# A nanobody against a HypC/HybG/HupF chaperone

Oily side chains gain from being hidden from water, while charged ones pay for burial unless they find a partner. The site considered here, on a bacterial hydrogenase formation chaperone of the HypC/HybG/HupF family, mixed both kinds across strands, loops and a helical stretch. A binder had to cover the former without stranding the latter.

Target sequence: MCLAVPCKVIEIEGRHALVEGAGHRRQVETLLLKNKDVRVGDYLLVHEELAITILPTDEALRILKMIESLSELPGVH

Starting nanobody: EVQLQASGGGLVQAGGSLRLSCAASGSIFRVLTWAWYRQSPGKERELVAKSLSDRIKYADSVKGRFTISNDAAKNTVDLQMNSLKPEDTAVYYCNALVLLPGAVPFMAEHVWGQGTQVTVSS

Predicted complex (target, then binder):
């Protein structure tokens, strides 16, 4: 069981996007977002290498703050 | 506590058909992918069919004979198996990548069903 986390779109490349999350850039597959208007600067909910949905920016930032808080607790990944 | 329950296996003559079904139960926000795997004695588990959105992938050995389909409203996936061969004899397992509901952060996990035996006699 792993977190699905918000990542910011840096670049769009066909069926993939380059995203940035937790200080790392990585390529994710965007097949679940087919027919969605994904743009640079959007936040995507990402699990492993799969983009799940587009998040509103304010929601993504709230989720990122919550995830940061969890990483400060002992025994939380 | 997401669980997958597979059904529909059994004994069938070569050339026959079977339809496997797999239902997901428990607290699920969304199923992201569905897959069917199979395992024959002495072999490693192999992918049979995988569904991601409208993209479907089949193992070469089953293309044209097997069809995967799902019902998002029921959280079920089916595998229609036609023109069965003795080589299709195996335990079939369903798998889903599920997004879990509830409080943040969002959590996802792969869930496996118990196997269902398919036996194809000549």

Residues are numbered sequentially along each chain, not by an antibody scheme. All structures and binding outcomes below were computed predictions, not measurements. Each variant carried one substitution in a binding loop (CDR1, CDR2 or CDR3) and was compared with the parent sequence, the best design up to that point. The starting nanobody could not be placed on the target with confidence.

## Across the three loops

R30E, in CDR1, was predicted to bind more weakly than the parent sequence. It reversed a positive charge, but neither version had a reliable pose, so no contact could explain the loss. Arg30 stayed.

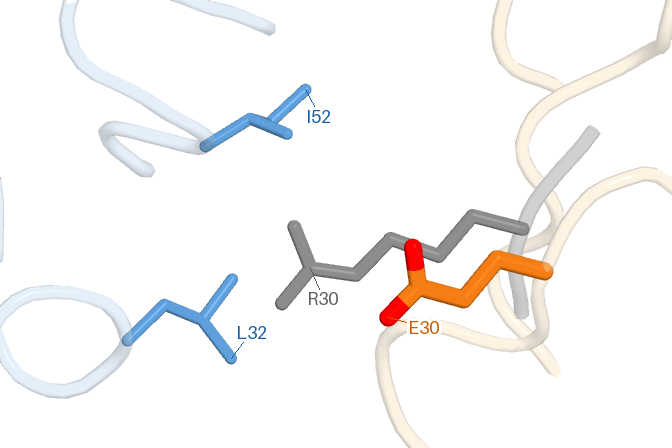
R30E near target Leu32 and Ile52, with the old side chain in gray, the new one in orange and target residues in blue. Here and below, any dashes link polar atoms that lie close in one sampled model; the text follows the consensus of the predictions, so the two can differ.

F106L, in CDR3, came out behind in the prediction. Leucine kept the position hydrophobic but gave up the broad aromatic face. Whether that mattered was unclear, since the complex was poorly defined with either residue. Phe106 was retained.

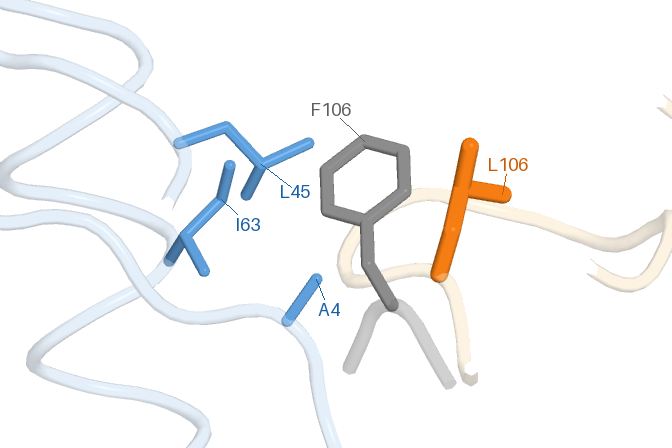
F106L with target Ala4, Leu45 and Ile63.

The CDR2 substitution S53F was expected to reduce affinity. A bulky ring replaced a small hydroxyl-bearing side chain, and the binder's placement remained too uncertain to show a cause. The parent sequence kept Ser53.

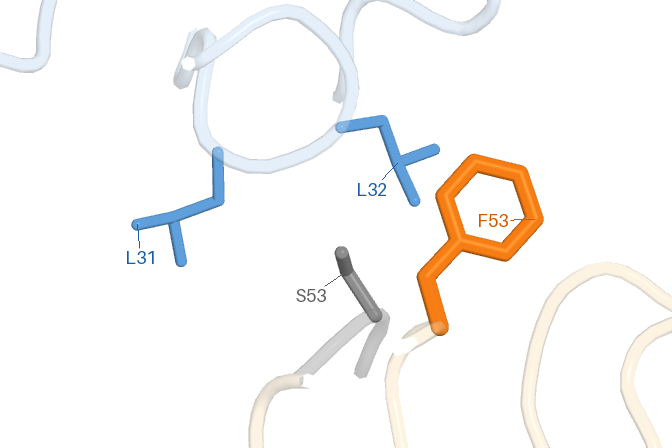
S53F beside target Leu31 and Leu32.

R55K, also in CDR2, left predicted binding about the same. Unlike the parent sequence, this variant had an interpretable pose, in which Lys55 formed a salt bridge with target Glu29 and lay against target Leu31. Lysine suited that spot chemically, with a charged tip on a hydrocarbon stem, but it brought no clear advantage and was not adopted.

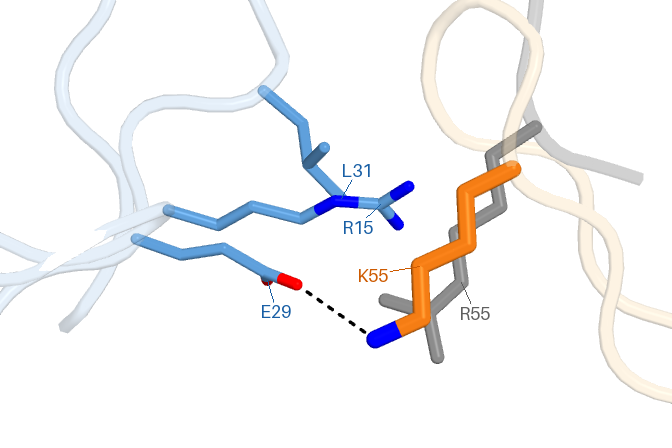
R55K among target Arg15, Glu29 and Leu31.

With L32G in CDR1, the nanobody was predicted to bind more weakly. Glycine removed a hydrophobic side chain and allowed more backbone freedom, though without a trustworthy pose for either version these effects could not be separated. Binder Leu32 stayed.

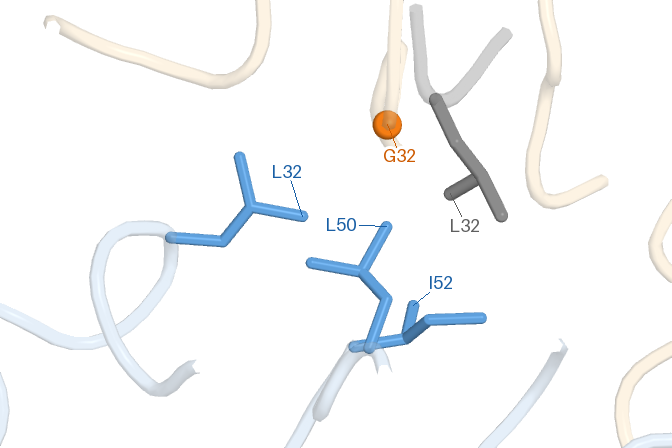
L32G with target Leu32, Leu50 and Ile52.

## The stem and middle of CDR3

A108V was predicted to bind far more tightly. Where the alanine version had no dependable pose, Val108 made a backbone-to-backbone hydrogen bond with target Cys2 and packed against Cys2 and target His47. Alanine has the same backbone groups, so the side chain presumably made the difference. Valine branches at its beta carbon and favors an extended conformation, which may have helped CDR3 line up with the target's N-terminal strand while adding nonpolar surface. This variant became the parent sequence.

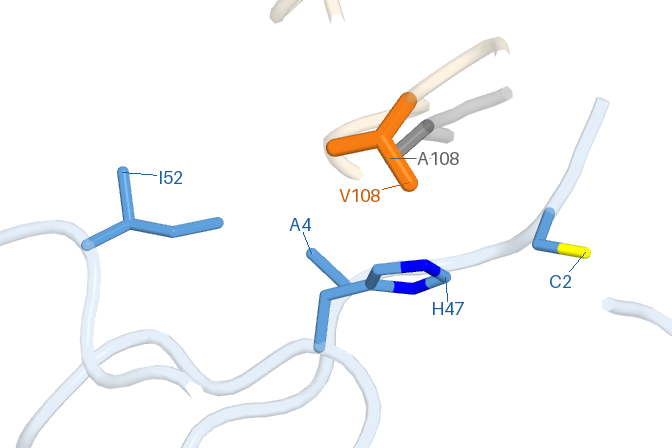
A108V with target Cys2, Ala4, His47 and Ile52.

A103G came out ahead in the prediction. Neither residue touched the target consistently, so contacts did not account for the gain. Glycine can adopt backbone angles that alanine resists and may have eased a turn in CDR3. The substitution was carried forward.

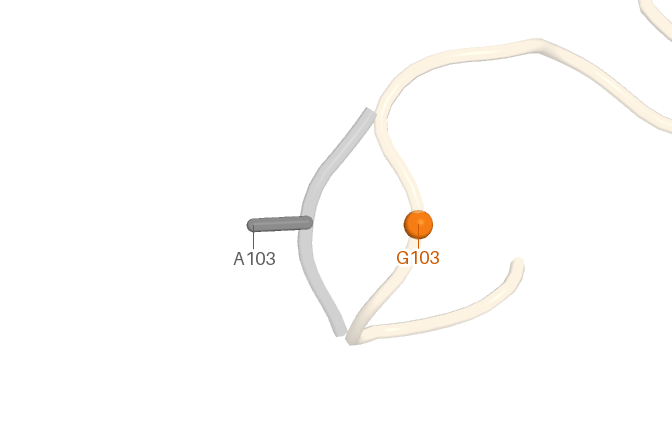
A103G, with no target residue close enough to be drawn.

## CDR2 and the neighboring loops

L52H, in CDR2, was expected to reduce affinity. Binder Leu52 had nestled against a hydrophobic patch formed by target Leu31, Leu32 and Leu50. Histidine kept Leu31 and hydrogen-bonded to target Glu29, but left the other leucines. Nearby, binder Ser53 picked up target Leu32, while binder Asp54 lost its salt bridge to target Lys34. The new polar contact apparently could not repay these losses, and Leu52 was kept.

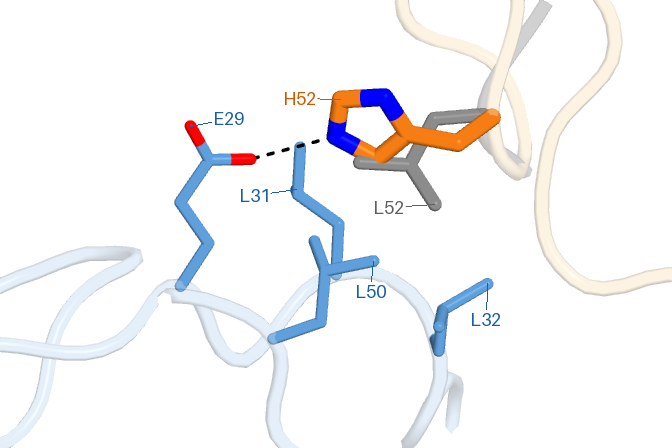
L52H among target Glu29, Leu31, Leu32 and Leu50.

Predicted binding was essentially unchanged by D54I. In CDR2, Asp54 had rested against target Lys34 and paired with its charge, whereas isoleucine only grazed target Leu31. Binder Leu52 also lost target Leu31, and binder Pro105 lost target Met66. The salt bridge therefore seemed dispensable, perhaps because water competes well for charges at a protein surface. Asp54 remained.

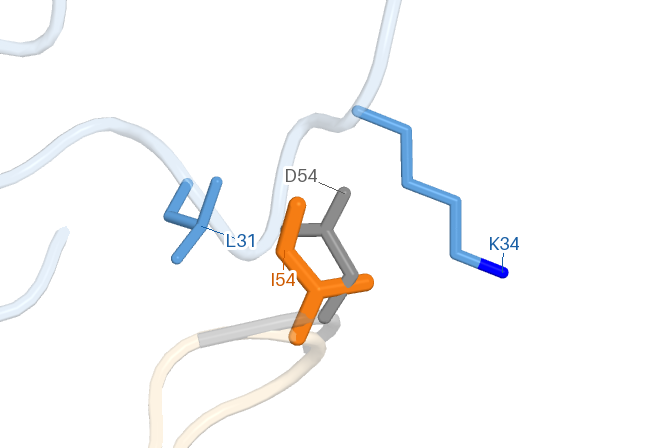
D54I near target Leu31 and Lys34.

P105I, in CDR3, came out about level with the parent sequence in the prediction. Proline and isoleucine both packed against Leu3 in the target's N-terminal strand and Met66 in its helix, while neighboring binder Val104 lost contact with target Ile63. Either nonpolar residue appeared to serve, and this variant was not taken forward.

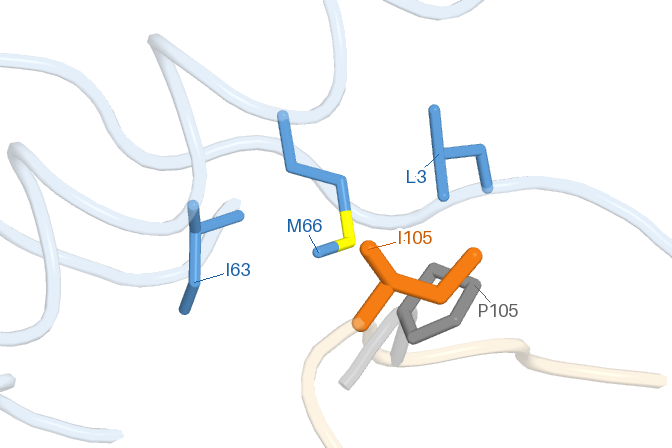
P105I with target Leu3, Ile63 and Met66.

The CDR1 variant L32N was predicted to bind far more weakly. Binder Leu32 had packed against target Leu32 and Ile52, and with asparagine the complex no longer had a reliable pose. An amide is costly to bury against hydrocarbon that offers it no hydrogen bonds. Together with the earlier glycine variant, this suggested a need for nonpolar bulk here, and the leucine stayed.

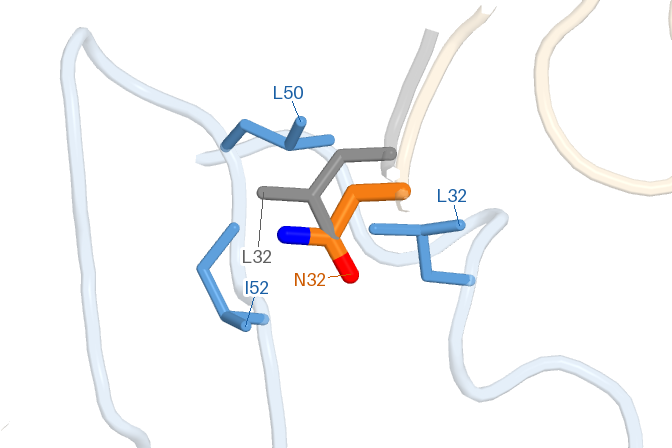
L32N with target Leu32, Leu50 and Ile52.

S53D, in CDR2, had no appreciable effect on predicted affinity. Aspartate preserved serine's contact with target Leu31 and added a salt bridge to target Lys34, while binder Pro105 lost target Met66. As at position 54, pairing with Lys34 seemed to be worth little overall. Ser53 was kept.

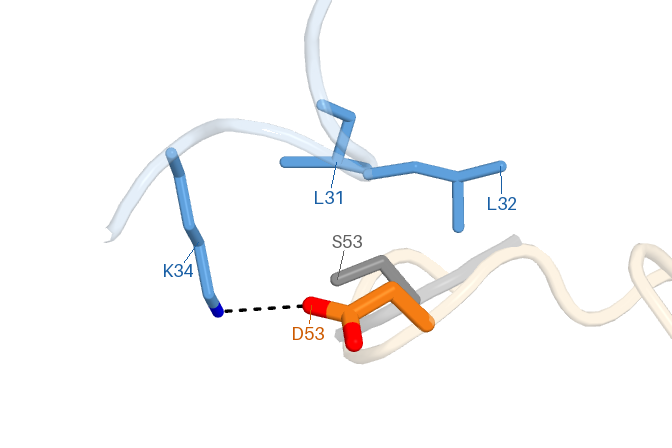
S53D beside target Leu31, Leu32 and Lys34.

L52G fell far behind in the prediction. It removed the CDR2 side chain that had covered target Leu31, Leu32 and Leu50, and the binder could no longer be placed confidently. Histidine had preserved part of that packing and cost less, which supported reading binder Leu52 as a hydrophobic anchor. The parent sequence was unchanged.

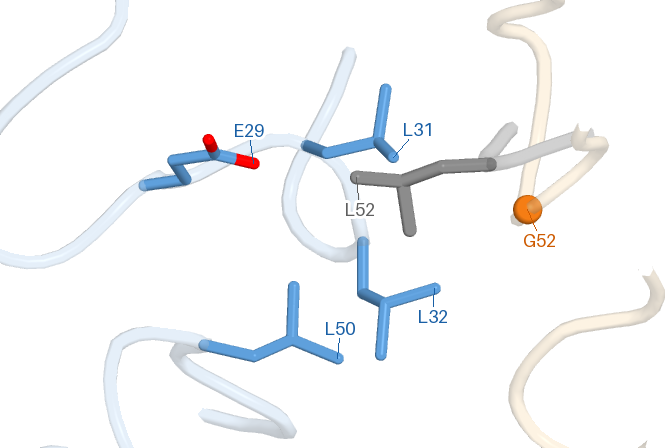
L52G with target Glu29, Leu31, Leu32 and Leu50.

## Along CDR3

E109F was predicted to bind more weakly. Glu109 had only brushed target Met1, and phenylalanine packed against it properly; binder Leu32 also gained target Leu50. However, binder Met107 and Val108 both lost their packing against target Cys2, and binder Pro105 lost target Met66. The ring may have improved its own contact by pulling the rest of CDR3 out of position. Glu109 was retained.

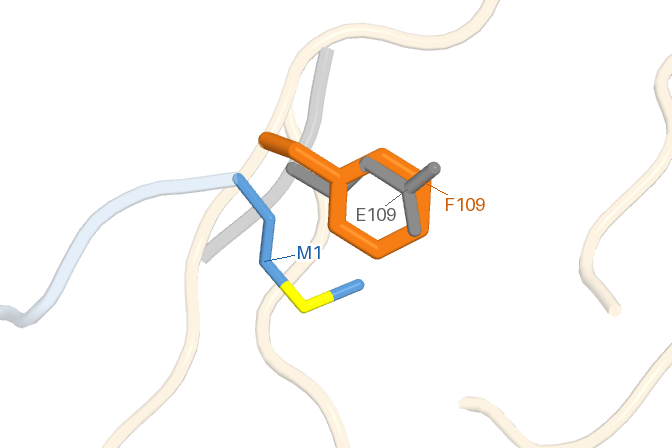
E109F next to target Met1.

P101R was expected to enhance affinity. Neither proline nor arginine made a persistent contact with the target, leaving the gain without a direct structural explanation. Releasing proline's backbone constraint or adding positive charge could have contributed. This variant became the parent sequence.

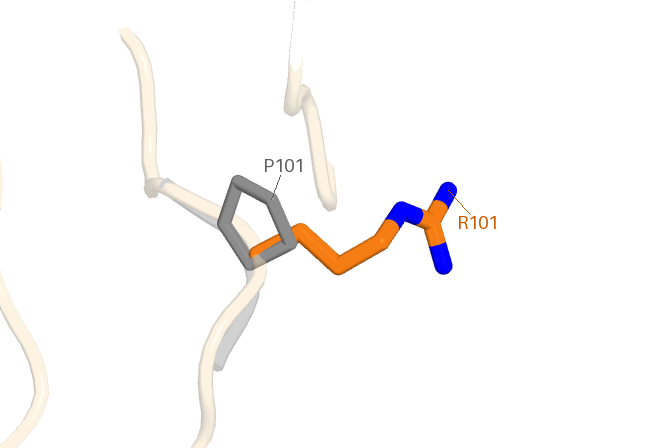
P101R, with no target residue near enough to be drawn.

F106Y was predicted to bind about as tightly as the parent sequence. Both residues made a backbone-to-backbone hydrogen bond with target Ala4 and packed against target Leu45, Leu55 and Ile63. The tyrosine hydroxyl added a hydrogen bond to target Glu59, which may have merely replaced bonds to water. Given the earlier leucine result, the aromatic ring seemed to be the useful feature. Phe106 stayed.

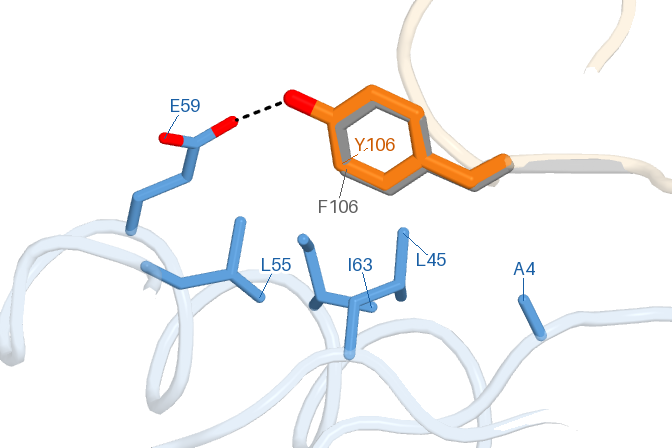
F106Y among target Ala4, Leu45, Leu55, Glu59 and Ile63.

With M107F, expected affinity hardly moved. Methionine had lain along target Met1, Cys2 and Leu3, and phenylalanine kept Met1 and Leu3 but lost Cys2. The position appeared to accept either a flexible or an aromatic hydrophobic side chain. Met107 was kept.

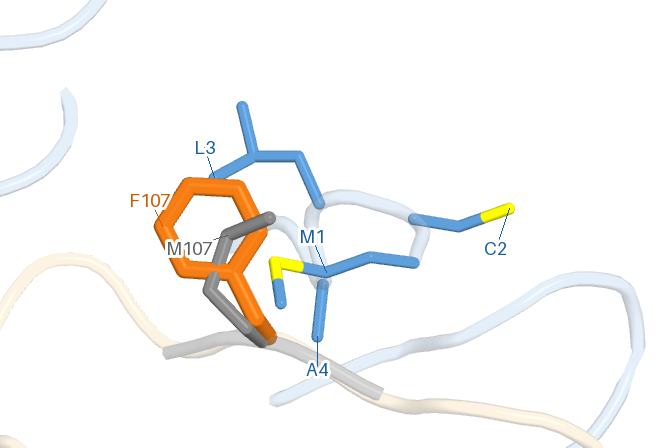
M107F alongside target Met1, Cys2, Leu3 and Ala4.

P105I, now made in a parent sequence containing Arg101, was predicted to bind more tightly. Position 105 still packed against target Leu3 and Met66, and the contact changes lay elsewhere. Binder Leu99 gained target Leu45 and Ile52, and binder Arg101 formed a salt bridge with target Glu59. Meanwhile, binder Phe106 lost target Leu55, and binder Met107 lost target Cys2 and Leu3.

P101R was the only difference from the background in which this substitution had been neutral, so the two positions appeared to be coupled. Removing both prolines may have let the loop settle into a new arrangement. Ile105 was carried forward.

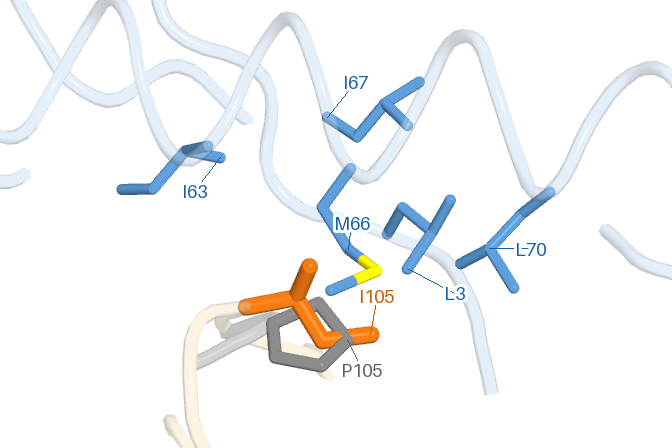
P105I with target Leu3, Ile63, Met66, Ile67 and Leu70.

R101I came out behind in the prediction. The salt bridge to target Glu59 disappeared, and isoleucine found no steady partner. Binder Leu99 lost target Leu45, while binder Met107 regained target Cys2 and Leu3, partly undoing the previous rearrangement. In this background, arginine's charge and reach probably helped hold the loop against the helix, although the bridge could not explain its earlier benefit over proline. Arg101 stayed.

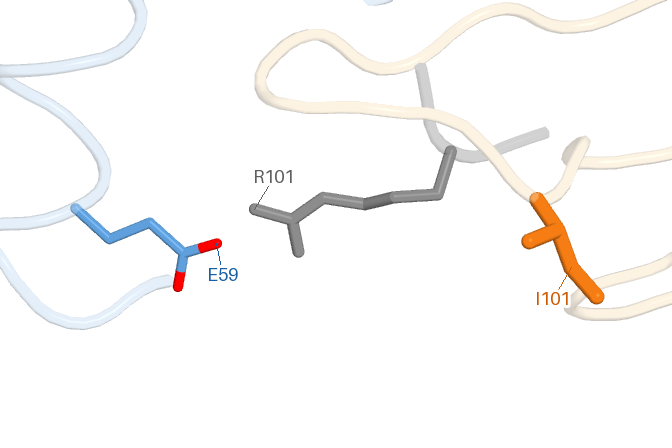
R101I near target Glu59.

## The whole interface

The best design carried P101R/A103G/P105I/A108V, all in CDR3. It had a confidently modelled interface and was predicted to bind far more tightly than the starting nanobody.

Final sequence: EVQLQASGGGLVQAGGSLRLSCAASGSIFRVLTWAWYRQSPGKERELVAKSLSDRIKYADSVKGRFTISNDAAKNTVDLQMNSLKPEDTAVYYCNALVLLRGGVIFMVEHVWGQGTQVTVSS

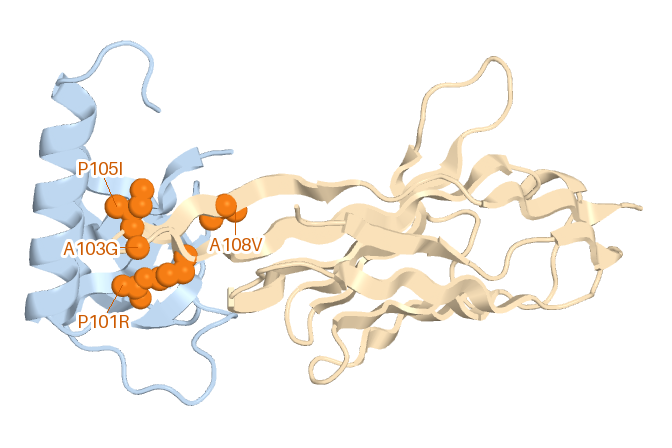
The final complex, with the target in pale blue, the binder in pale orange and side chains that differ from the start as orange spheres.

The predictions favored a CDR3 that paired with the target's N-terminal strand, through backbone hydrogen bonds from binder Phe106 to target Ala4 and from binder Val108 to target Cys2. Position 108 preferred beta-branched valine to alanine, and position 106 suited an aromatic ring against target Leu45 and Ile63. Nonpolar binder residues at 99, 104, 105 and 107 covered the surrounding surface, including target Met1, Leu3, Ile52 and Met66. Glycine was favored at 103, and isoleucine at 105 once Arg101 was present, with that arginine then reaching target Glu59.

The other anchor was hydrophobic, with binder Leu32 and Leu52 covering target Leu31, Leu32, Leu50 and Ile52. Around it, binder Arg30 hydrogen-bonded to the backbone of target Ile52, and binder Arg55 paired with target Glu29 despite the like charge of target Arg15 nearby. Adding or removing a salt bridge to target Lys34 made little predicted difference.

Above all, the predictions argued against glycine or polar residues at binder positions 32 and 52. They also disfavored phenylalanine at 109 and isoleucine at 101 and, on evidence from uncertain poses, glutamate at 30, phenylalanine at 53 and leucine at 106.